Side-chain swaps in a minibinder against an XRE-family regulator

The target was a transcriptional regulator with an XRE-family HTH domain from Intestinimonas butyriciproducens.

Target sequence: MPIFAERFARLRGEKTQGEFSEFLGISRPTVGFYENGTRLPDAAVLCQIAQRCNVSADWLLGISEYRNVDSRYITAQEMGLTEEAASFFTELINNFKSGHDEAGFTEAEYGPKKLINDILTHPSLFVLLIEACDGIAYGTKEKIDLRDILTARNLLPSLRKRGIEVVPPQELAILRIEYAKSIFSDILESIAGAQWGKRDAQP

Starting 84-residue binder: MKVTQDISKRKGKNGLTLNEVTVSDVSEDKIDSAVEAIVKALNESNLKGVVGLKLEYDEDDKEVNAYIISTEENEEELDIELDD

Predicted starting complex, target first:
């Protein structure tokens, strides 16, 4: 069965062949020929089908897995990637596809491509990015440190009685980075636990 | 002056948590009173395991920020009484 016949039949869905032929502006017997794979449309009819159904002609022909014609492929620039990052990622993907890289990963194995996608879709990724960015930015932003007021107003003795240390700005940035690292550790443990099956990634 | 508290459970690998308290609309002549109110509220609080405090002023946003570092998770807000 040609890929076109399968994908064309999916476009009809719950409509009858008669209803679909009217929708497309082609004869009912022609709809049947397309769906059973005994005939392929010429370029003009293919264009007509793609336009009326709002799908990519490339998808109908099996050239692309992306069905939606109005959905452009998201470019690396639209994803916010620099040219260097896009080039590096492309090189990584090519290495995984060839099976000739030094890592030797196959599609059946848990490899770097699967891991990258599992990280990018992990629910905690957004929190990781926010916390890491806060820690990095905090260490570079100029803010007025108020420790001198604690000294001038004699507030330090009461804090010391509670065992509270006044933290310098650099140490707070370090603590934020440590928190981000902990989130990433939890992400990796979650992914590993799911792959191992019976083992829980417990803290 | 207004108080906003973000009881964030930002927990690091070392078990420390970070909670944020912000006093907004703080003019420069009010910074000292905002700091005193925060320290008083912290000292009178029932927060557990508090080991560190960082205080800073954001001149652009006119905010006093307090970062409270704890070995335990706390869900209670500080009772901060502001003058004026």
């Amino acid at each position: 069965m040609p890929i076109f016949a399968e994908r064309f039949a999916r476009l009809r869905g719950e409509k009858t062949q008669g209803e679909f032929s009217e929708f497309l502006g082609i004869s009912r017997p022609t709809v049947g020929f397309y769906e059973n794979g005994t005939r392929l449309p010429d370029a003009a009819v293919l264009c007509q089908i793609a336009q009326r159904c709002n799908v990519s002609a490339d998808w109908l022909l099996g050239i692309s897995e992306y069905r939606n014609v109005d959905s452009r492929y998201i470019t690396a620039q639209e994803m916010g990637l620099t040219e260097e990052a896009a080039s590096f990622f492309t090189e990584l993907i090519n290495n995984f596809k060839s099976g000739h890289d030094e890592a030797g990963f196959t599609e059946a194995e848990y490899g770097p491509k699967k891991l990258i996608n599992d990280i990018l879709t992990h629910p905690s990724l957004f929190v990781l990015l926010i916390e890491a960015c806060d820690g990095i930015a905090y260490g570079t932003k100029e803010k007025i440190d108020l420790r001198d007021i604690l000294t001038a107003r004699n507030l330090l003795p009461s804090l010391r009685k509670r065992g509270i240390e006044v933290v310098p700005p650099q140490e707070l940035a370090i603590l934020r980075i440590e928190y981000a690292k902990s989130i990433f550790s939890d992400i990796l443990e979650s992914i590993a636990g799911a792959q191992w099956g019976k083992r829980d990634a417990q803290p | 002056m207004k108080v906003t508290q973000d009881i964030s459970k930002r927990k690091g690998k070392n078990g420390l948590t970070l909670n944020e308290v912000t006093v907004s609309d703080v003019s420069e002549d009010k910074i000292d009173s905002a700091v005193e109110a925060i320290v008083k509220a912290l000292n009178e609080s029932n927060l557990k395991g508090v080991v560190g405090l960082k205080l800073e002023y954001d001149e652009d946003d006119k905010e006093v920020n307090a970062y409270i570092i704890s070995t335990e998770e706390n869900e209670e807000e500080l009772d901060i009484e502001l003058d004026d």

All structures and binding changes here were computed, reflecting how a structure prediction model judged each variant's interface, and none was measured.

Round 1. With the binder's leucine 53 to asparagine and aspartate 58 to asparagine, both in strand 3, binding was expected to be far poorer. Leu53 had packed against the target's Leu159 and made backbone hydrogen bonds with its Glu165 and Val167, whereas Asp58 only grazed target Lys143. The variant could not be placed reliably. Losing the hydrophobic leucine seemed the likelier cause, though neither swap was tested alone.

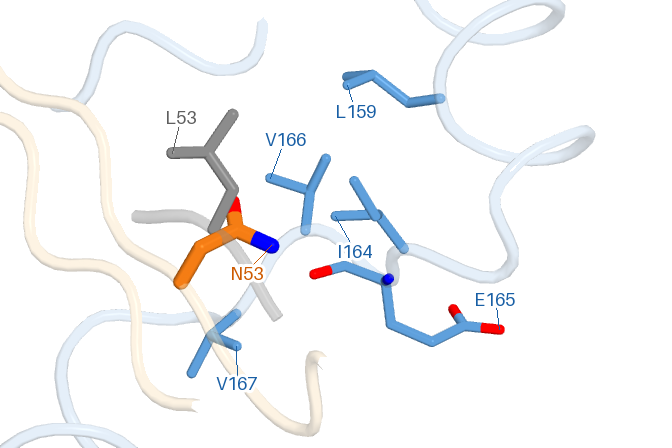
Leucine 53 to asparagine, overlaid on the earlier pose near Leu159, Glu165 and Val167, with the old side chain gray, the new one orange and target residues blue. In every panel, a dashed line is a polar contact in that particular model; the text follows the consensus of the predictions, so the two can differ.

Round 2. The lysine 54 to asparagine variant, also in strand 3, was predicted to bind far more avidly than the starting design. Lysine had formed a salt bridge with the target's Asp145 and lain against Val167, Pro169 and Leu172. Asparagine kept the Leu172 contact and hydrogen-bonded to the Val167 backbone. A neutral amide probably suited this largely nonpolar pocket better than a charge. This became the baseline.

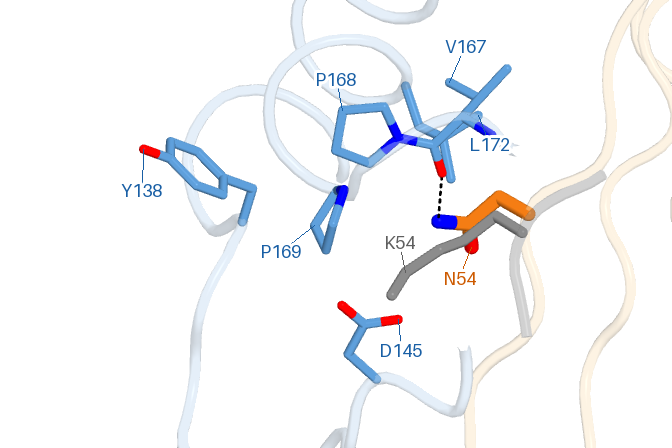
Lysine 54 to asparagine, with target Asp145, Val167, Pro169 and Leu172.

Round 3. Modelling two loop swaps, lysine 11 to glutamine and glutamate 59 to leucine, suggested essentially unchanged binding. Either residue at 11 only brushed the target's Tyr179 and Ser182. Leu59 kept the backbone hydrogen bond to target Glu142 and added packing on Glu142 and Ile144, without evident benefit. Neither swap was kept.

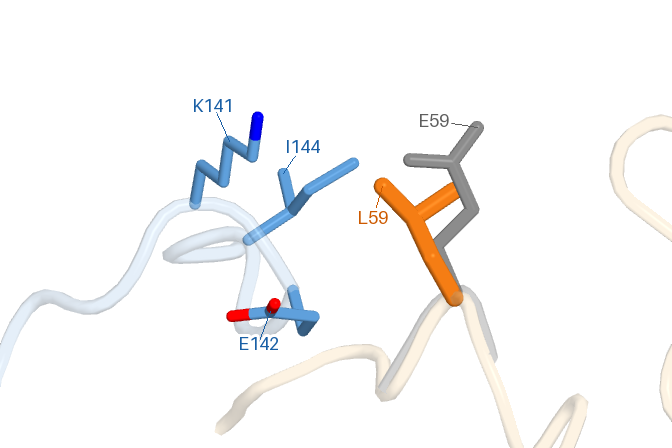
Glutamate 59 to leucine, with target Glu142 and Ile144.

Round 4. According to the model, aspartate 58 to phenylalanine left binding about the same. The ring rested on the target's Lys141 and Lys143, where aspartate had made little contact, but binder Glu59 lost its backbone bond to Glu142. Gain and loss may have cancelled, and the baseline stood.

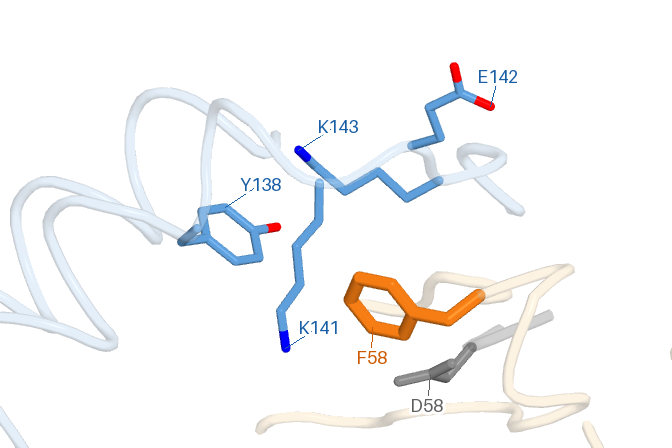
Aspartate 58 to phenylalanine, with target Lys141, Glu142 and Lys143.

Round 5. The predicted effect of asparagine 54 to aspartate with aspartate 58 to serine was much weaker binding. Asp54 lost the hydrogen bond to the target's Val167 backbone and brought a negative charge near its Asp145, while Ser58 made no lasting contact. A carboxylate lacks the amide's hydrogen-bond donor, which made position 54 the natural suspect, although the serine could have contributed. Both were dropped.

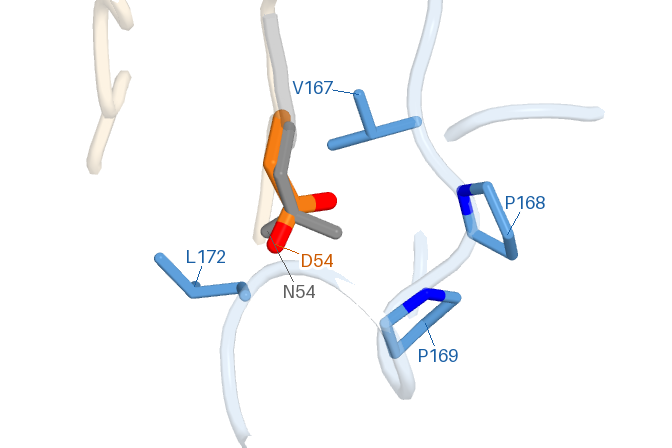
Asparagine 54 to aspartate, with target Val167 and Leu172.

Round 6. With glycine 52 to tyrosine and leucine 53 to tyrosine in strand 3, binding was expected to be poorer. Tyr52 covered the target's Glu165, Val167 and Leu175, far more than glycine had reached, and Tyr53 kept the leucine's contacts. However, binder Leu18 lost target Leu172, and binder Asn43 stopped packing on Ser158. Two adjacent rings may have crowded the fit, and the pair was rejected.

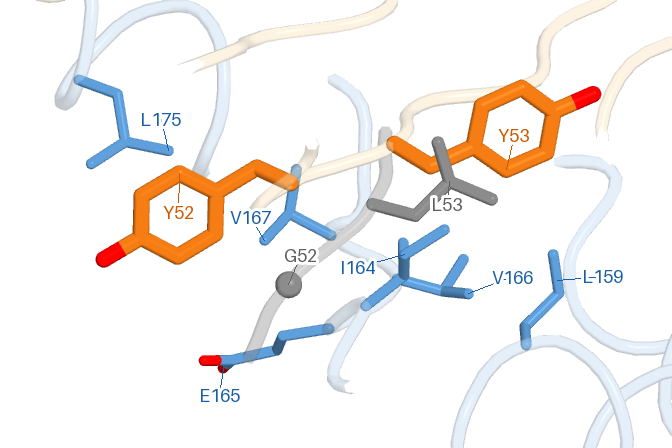
Glycine 52 and leucine 53 to tyrosine, with target Leu159, Glu165, Val167 and Leu175.

Round 7. The valine 51 to glutamine variant was predicted to bind about as well as the baseline. This strand 3 position met the target's Glu165 through a backbone hydrogen bond, which either residue could supply. Valine stayed.

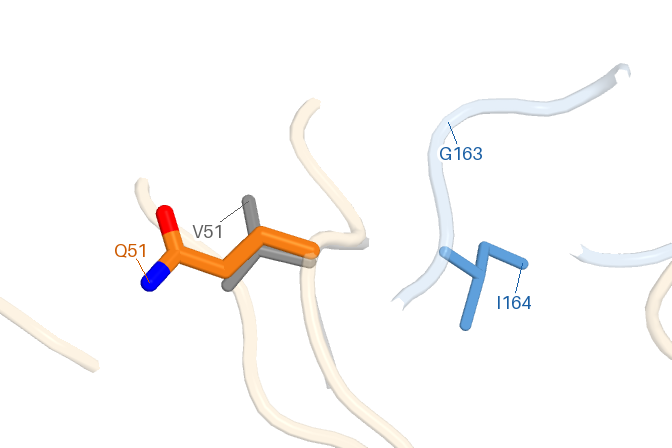
Valine 51 to glutamine, with target Gly163 and Ile164.

Round 8. Modelling lysine 11 to serine suggested no real change in binding. Like lysine, serine sat at the fringe of the target's Tyr179 and Ser182. Binder Lys13 picked up a salt bridge with target Glu189, to no apparent effect, and the swap was not adopted.

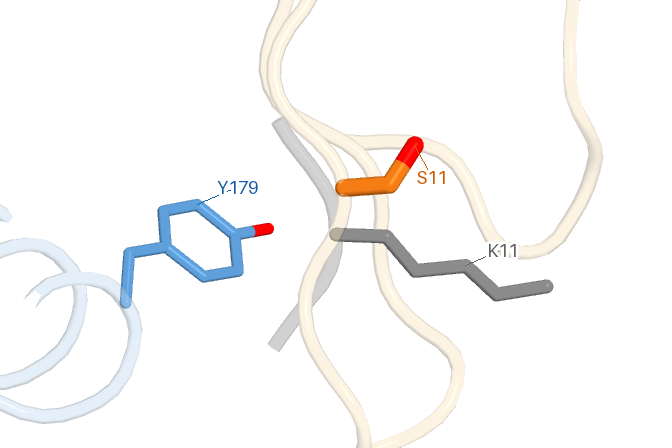
Lysine 11 to serine, with target Tyr179.

Round 9. According to the model, glutamate 56 to aspartate in strand 3, together with tyrosine 67 to tryptophan in strand 4, increased binding. The shorter acid traded a salt bridge with the target's Lys143 for a hydrogen bond to Tyr138. Tryptophan lay on target Leu172 and Arg176, as tyrosine had, but offered a broader ring. Binder Lys13 also settled against target Ser182 and Ser185. The credit could not be divided, and both swaps entered the baseline.

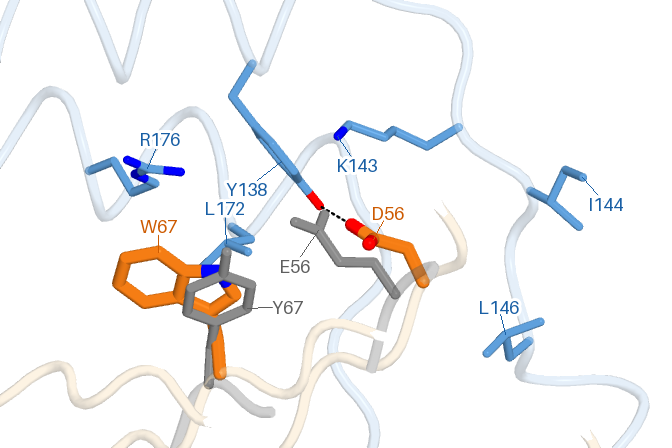
Glutamate 56 to aspartate and tyrosine 67 to tryptophan, with target Tyr138, Lys143, Leu172 and Arg176.

Round 10. The expected effect of lysine 13 to leucine was neither stronger nor weaker binding. This loop residue gave up salt bridges with the target's Asp186 and Glu189, instead packing on Lys181 and Ser182 and making a backbone bond to Glu178. The loop apparently had more than one acceptable way to meet this helix. Lysine was retained.

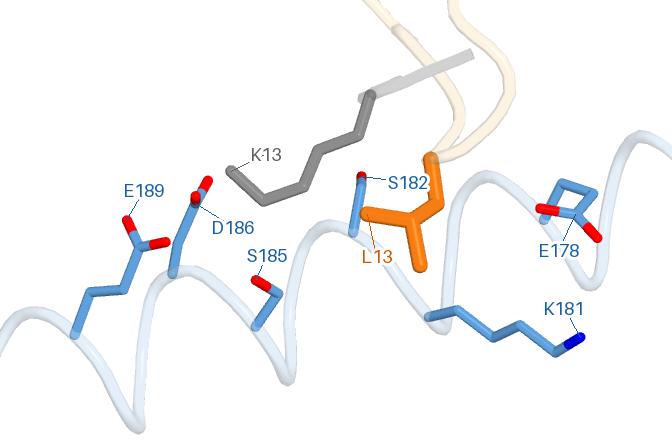
Lysine 13 to leucine, with target Glu178, Lys181, Ser182, Asp186 and Glu189.

Round 11. With tryptophan 67 to glutamine, binding was predicted to be far poorer. Glutamine still touched the target's Leu172 and hydrogen-bonded to Arg176, but no longer packed against that arginine. Since tyrosine and tryptophan had both done so, the site seemed to favor an aromatic face over a polar link. Tryptophan stayed.

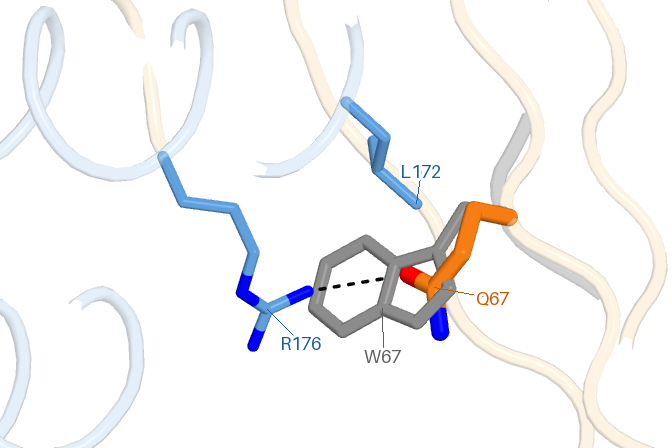
Tryptophan 67 to glutamine, with target Leu172 and Arg176.

Round 12. The aspartate 58 to phenylalanine variant, made on the updated baseline, was predicted to bind more avidly. It gave up a salt bridge that Asp58 had by then formed with the target's Lys143, and packed on Tyr138 as well as Lys141 and Lys143. The ring had not reached Tyr138 in round 4, so the shorter Asp56 may have made room for it. Phe58 joined the baseline.

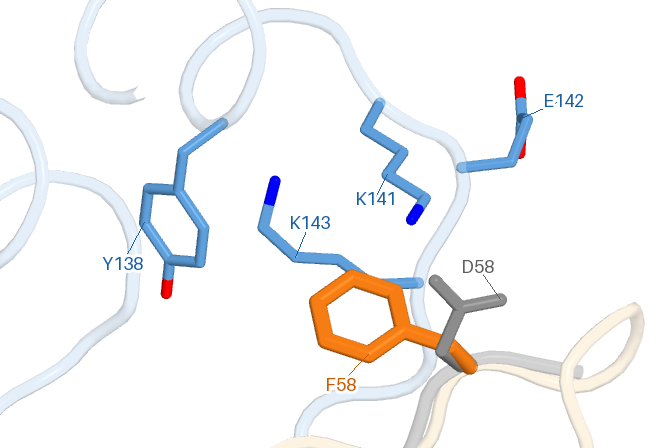
Aspartate 58 to phenylalanine, with target Tyr138, Lys141 and Lys143.

Round 13. Modelling tyrosine 57 to serine in strand 3 suggested much poorer binding. Tyrosine had packed on the target's Ile144 and Leu146 and paired with the Ile144 backbone. Serine held none of these contacts, and the binder shifted its pose. The ring probably anchored this end of the strand, so that even the backbone bond depended on it. The swap was discarded.

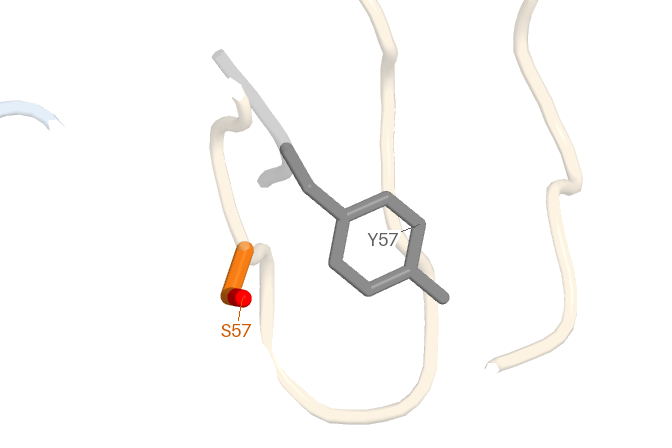
Tyrosine 57 to serine, with the old binder overlaid on the new pose and no target residue near enough to draw.

Round 14. According to the model, arginine 10 to tyrosine decreased binding. Both loop residues packed on the target's Tyr179, but only arginine also lay against Glu131 and formed a salt bridge with it. That charge pair probably steadied the loop, since binder Lys13 also lost its hold on target Ser182 and Asp186. Arginine stayed.

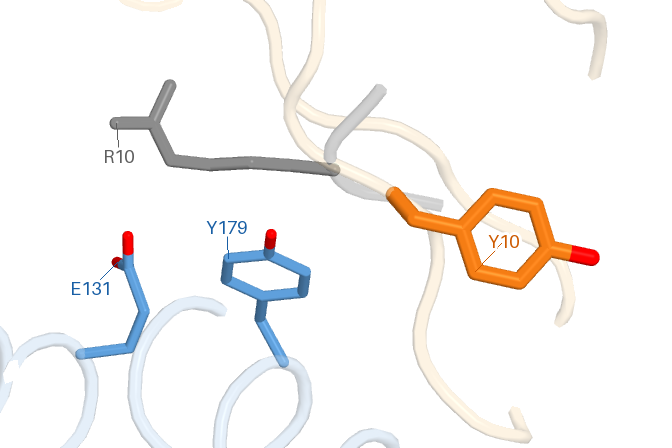
Arginine 10 to tyrosine, with target Glu131 and Tyr179.

Round 15. The predicted effect of phenylalanine 58 to arginine was weaker binding. Arginine found no stable partner where the ring had rested on the target's Tyr138, Lys141 and Lys143. A positive charge was presumably unwelcome beside two lysines, and phenylalanine was kept.

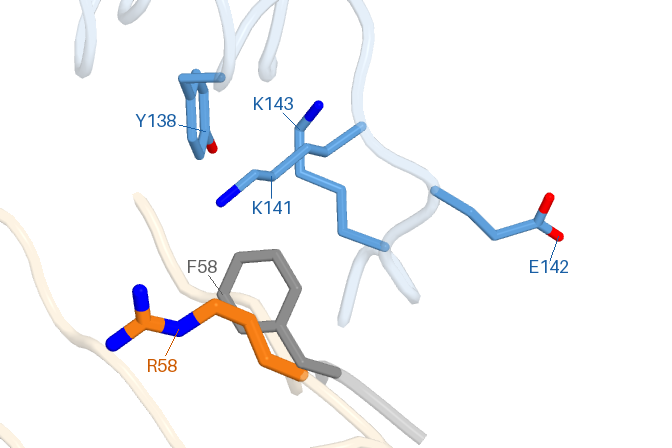
Phenylalanine 58 to arginine, with target Tyr138, Lys141 and Lys143.

Round 16. With leucine 47 to glutamate, binding was expected to be comparable. Both loop residues hydrogen-bonded to the target's Arg162 through their backbone, and the acid formed no salt bridge with it. The side chain seemed to matter little, and the baseline stood.

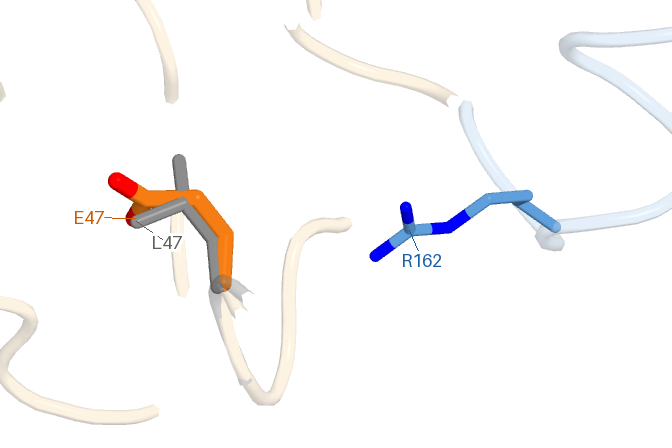
Leucine 47 to glutamate, with target Arg162.

Round 17. The asparagine 54 to glutamine variant was predicted to bind about as well as the baseline. Glutamine kept a hydrogen bond to the target's Tyr138 that asparagine had acquired, lost the one to the Val167 backbone, and added packing on Pro169. A neutral amide thus seemed more important than that particular backbone bond. Asparagine remained.

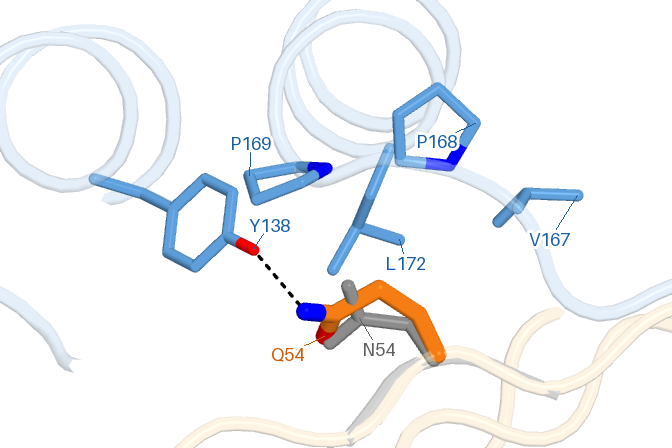
Asparagine 54 to glutamine, with target Tyr138, Val167 and Pro169.

Round 18. Modelling valine 50 to glycine, in the loop before strand 3, suggested poorer binding. Valine had packed on the target's Ile164, a contact glycine could not maintain. Binder Val51 moved onto Ile164 but apparently did not compensate, and glycine may also have loosened the loop. The swap was not kept.

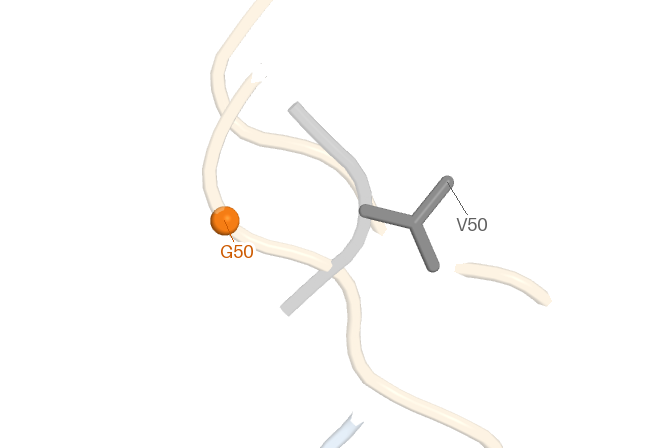
Valine 50 to glycine, with the old binder overlaid on the new pose and no target residue near enough to draw.

The best design was the round 12 baseline, carrying Asn54, Asp56, Phe58 and Trp67. Its interface was confidently modelled, and it was predicted to bind far better than the starting design.

Final sequence: MKVTQDISKRKGKNGLTLNEVTVSDVSEDKIDSAVEAIVKALNESNLKGVVGLNLDYFEDDKEVNAWIISTEENEEELDIELDD

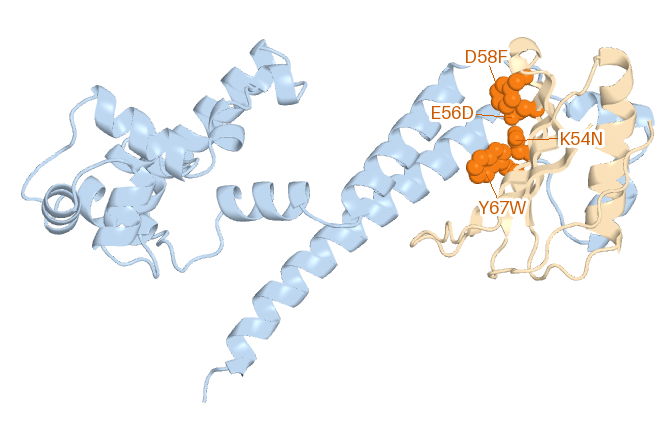
The final complex, with the target pale blue, the binder pale orange and the changed side chains as orange spheres.

The predictions favored a binder whose strand 3 paired with the target's backbone at Ile144, Leu146, Glu165 and Val167. Along that strand, they favored a neutral amide at 54, an aromatic at 57 against target Ile144 and Leu146, and, with Asp56 and Trp67 present, phenylalanine at 58 against target Tyr138. Leucine seemed safest at 53, though it was only changed in pairs. Elsewhere, the model preferred an aromatic at 67 over target Leu172 and Arg176, a hydrophobic side chain at 50 for target Ile164, and arginine at 10 for target Glu131. Binder helix 1 lay against the target's Ile149, Leu155 and Leu159 but was never varied.

Binder positions 11, 13, 47, 51 and 59 tolerated the swaps tried. The predictions argued against a charge at 54, a positive charge at 58, paired bulky rings at 52 and 53, and stripping the packing side chains from 50, 57 or 67.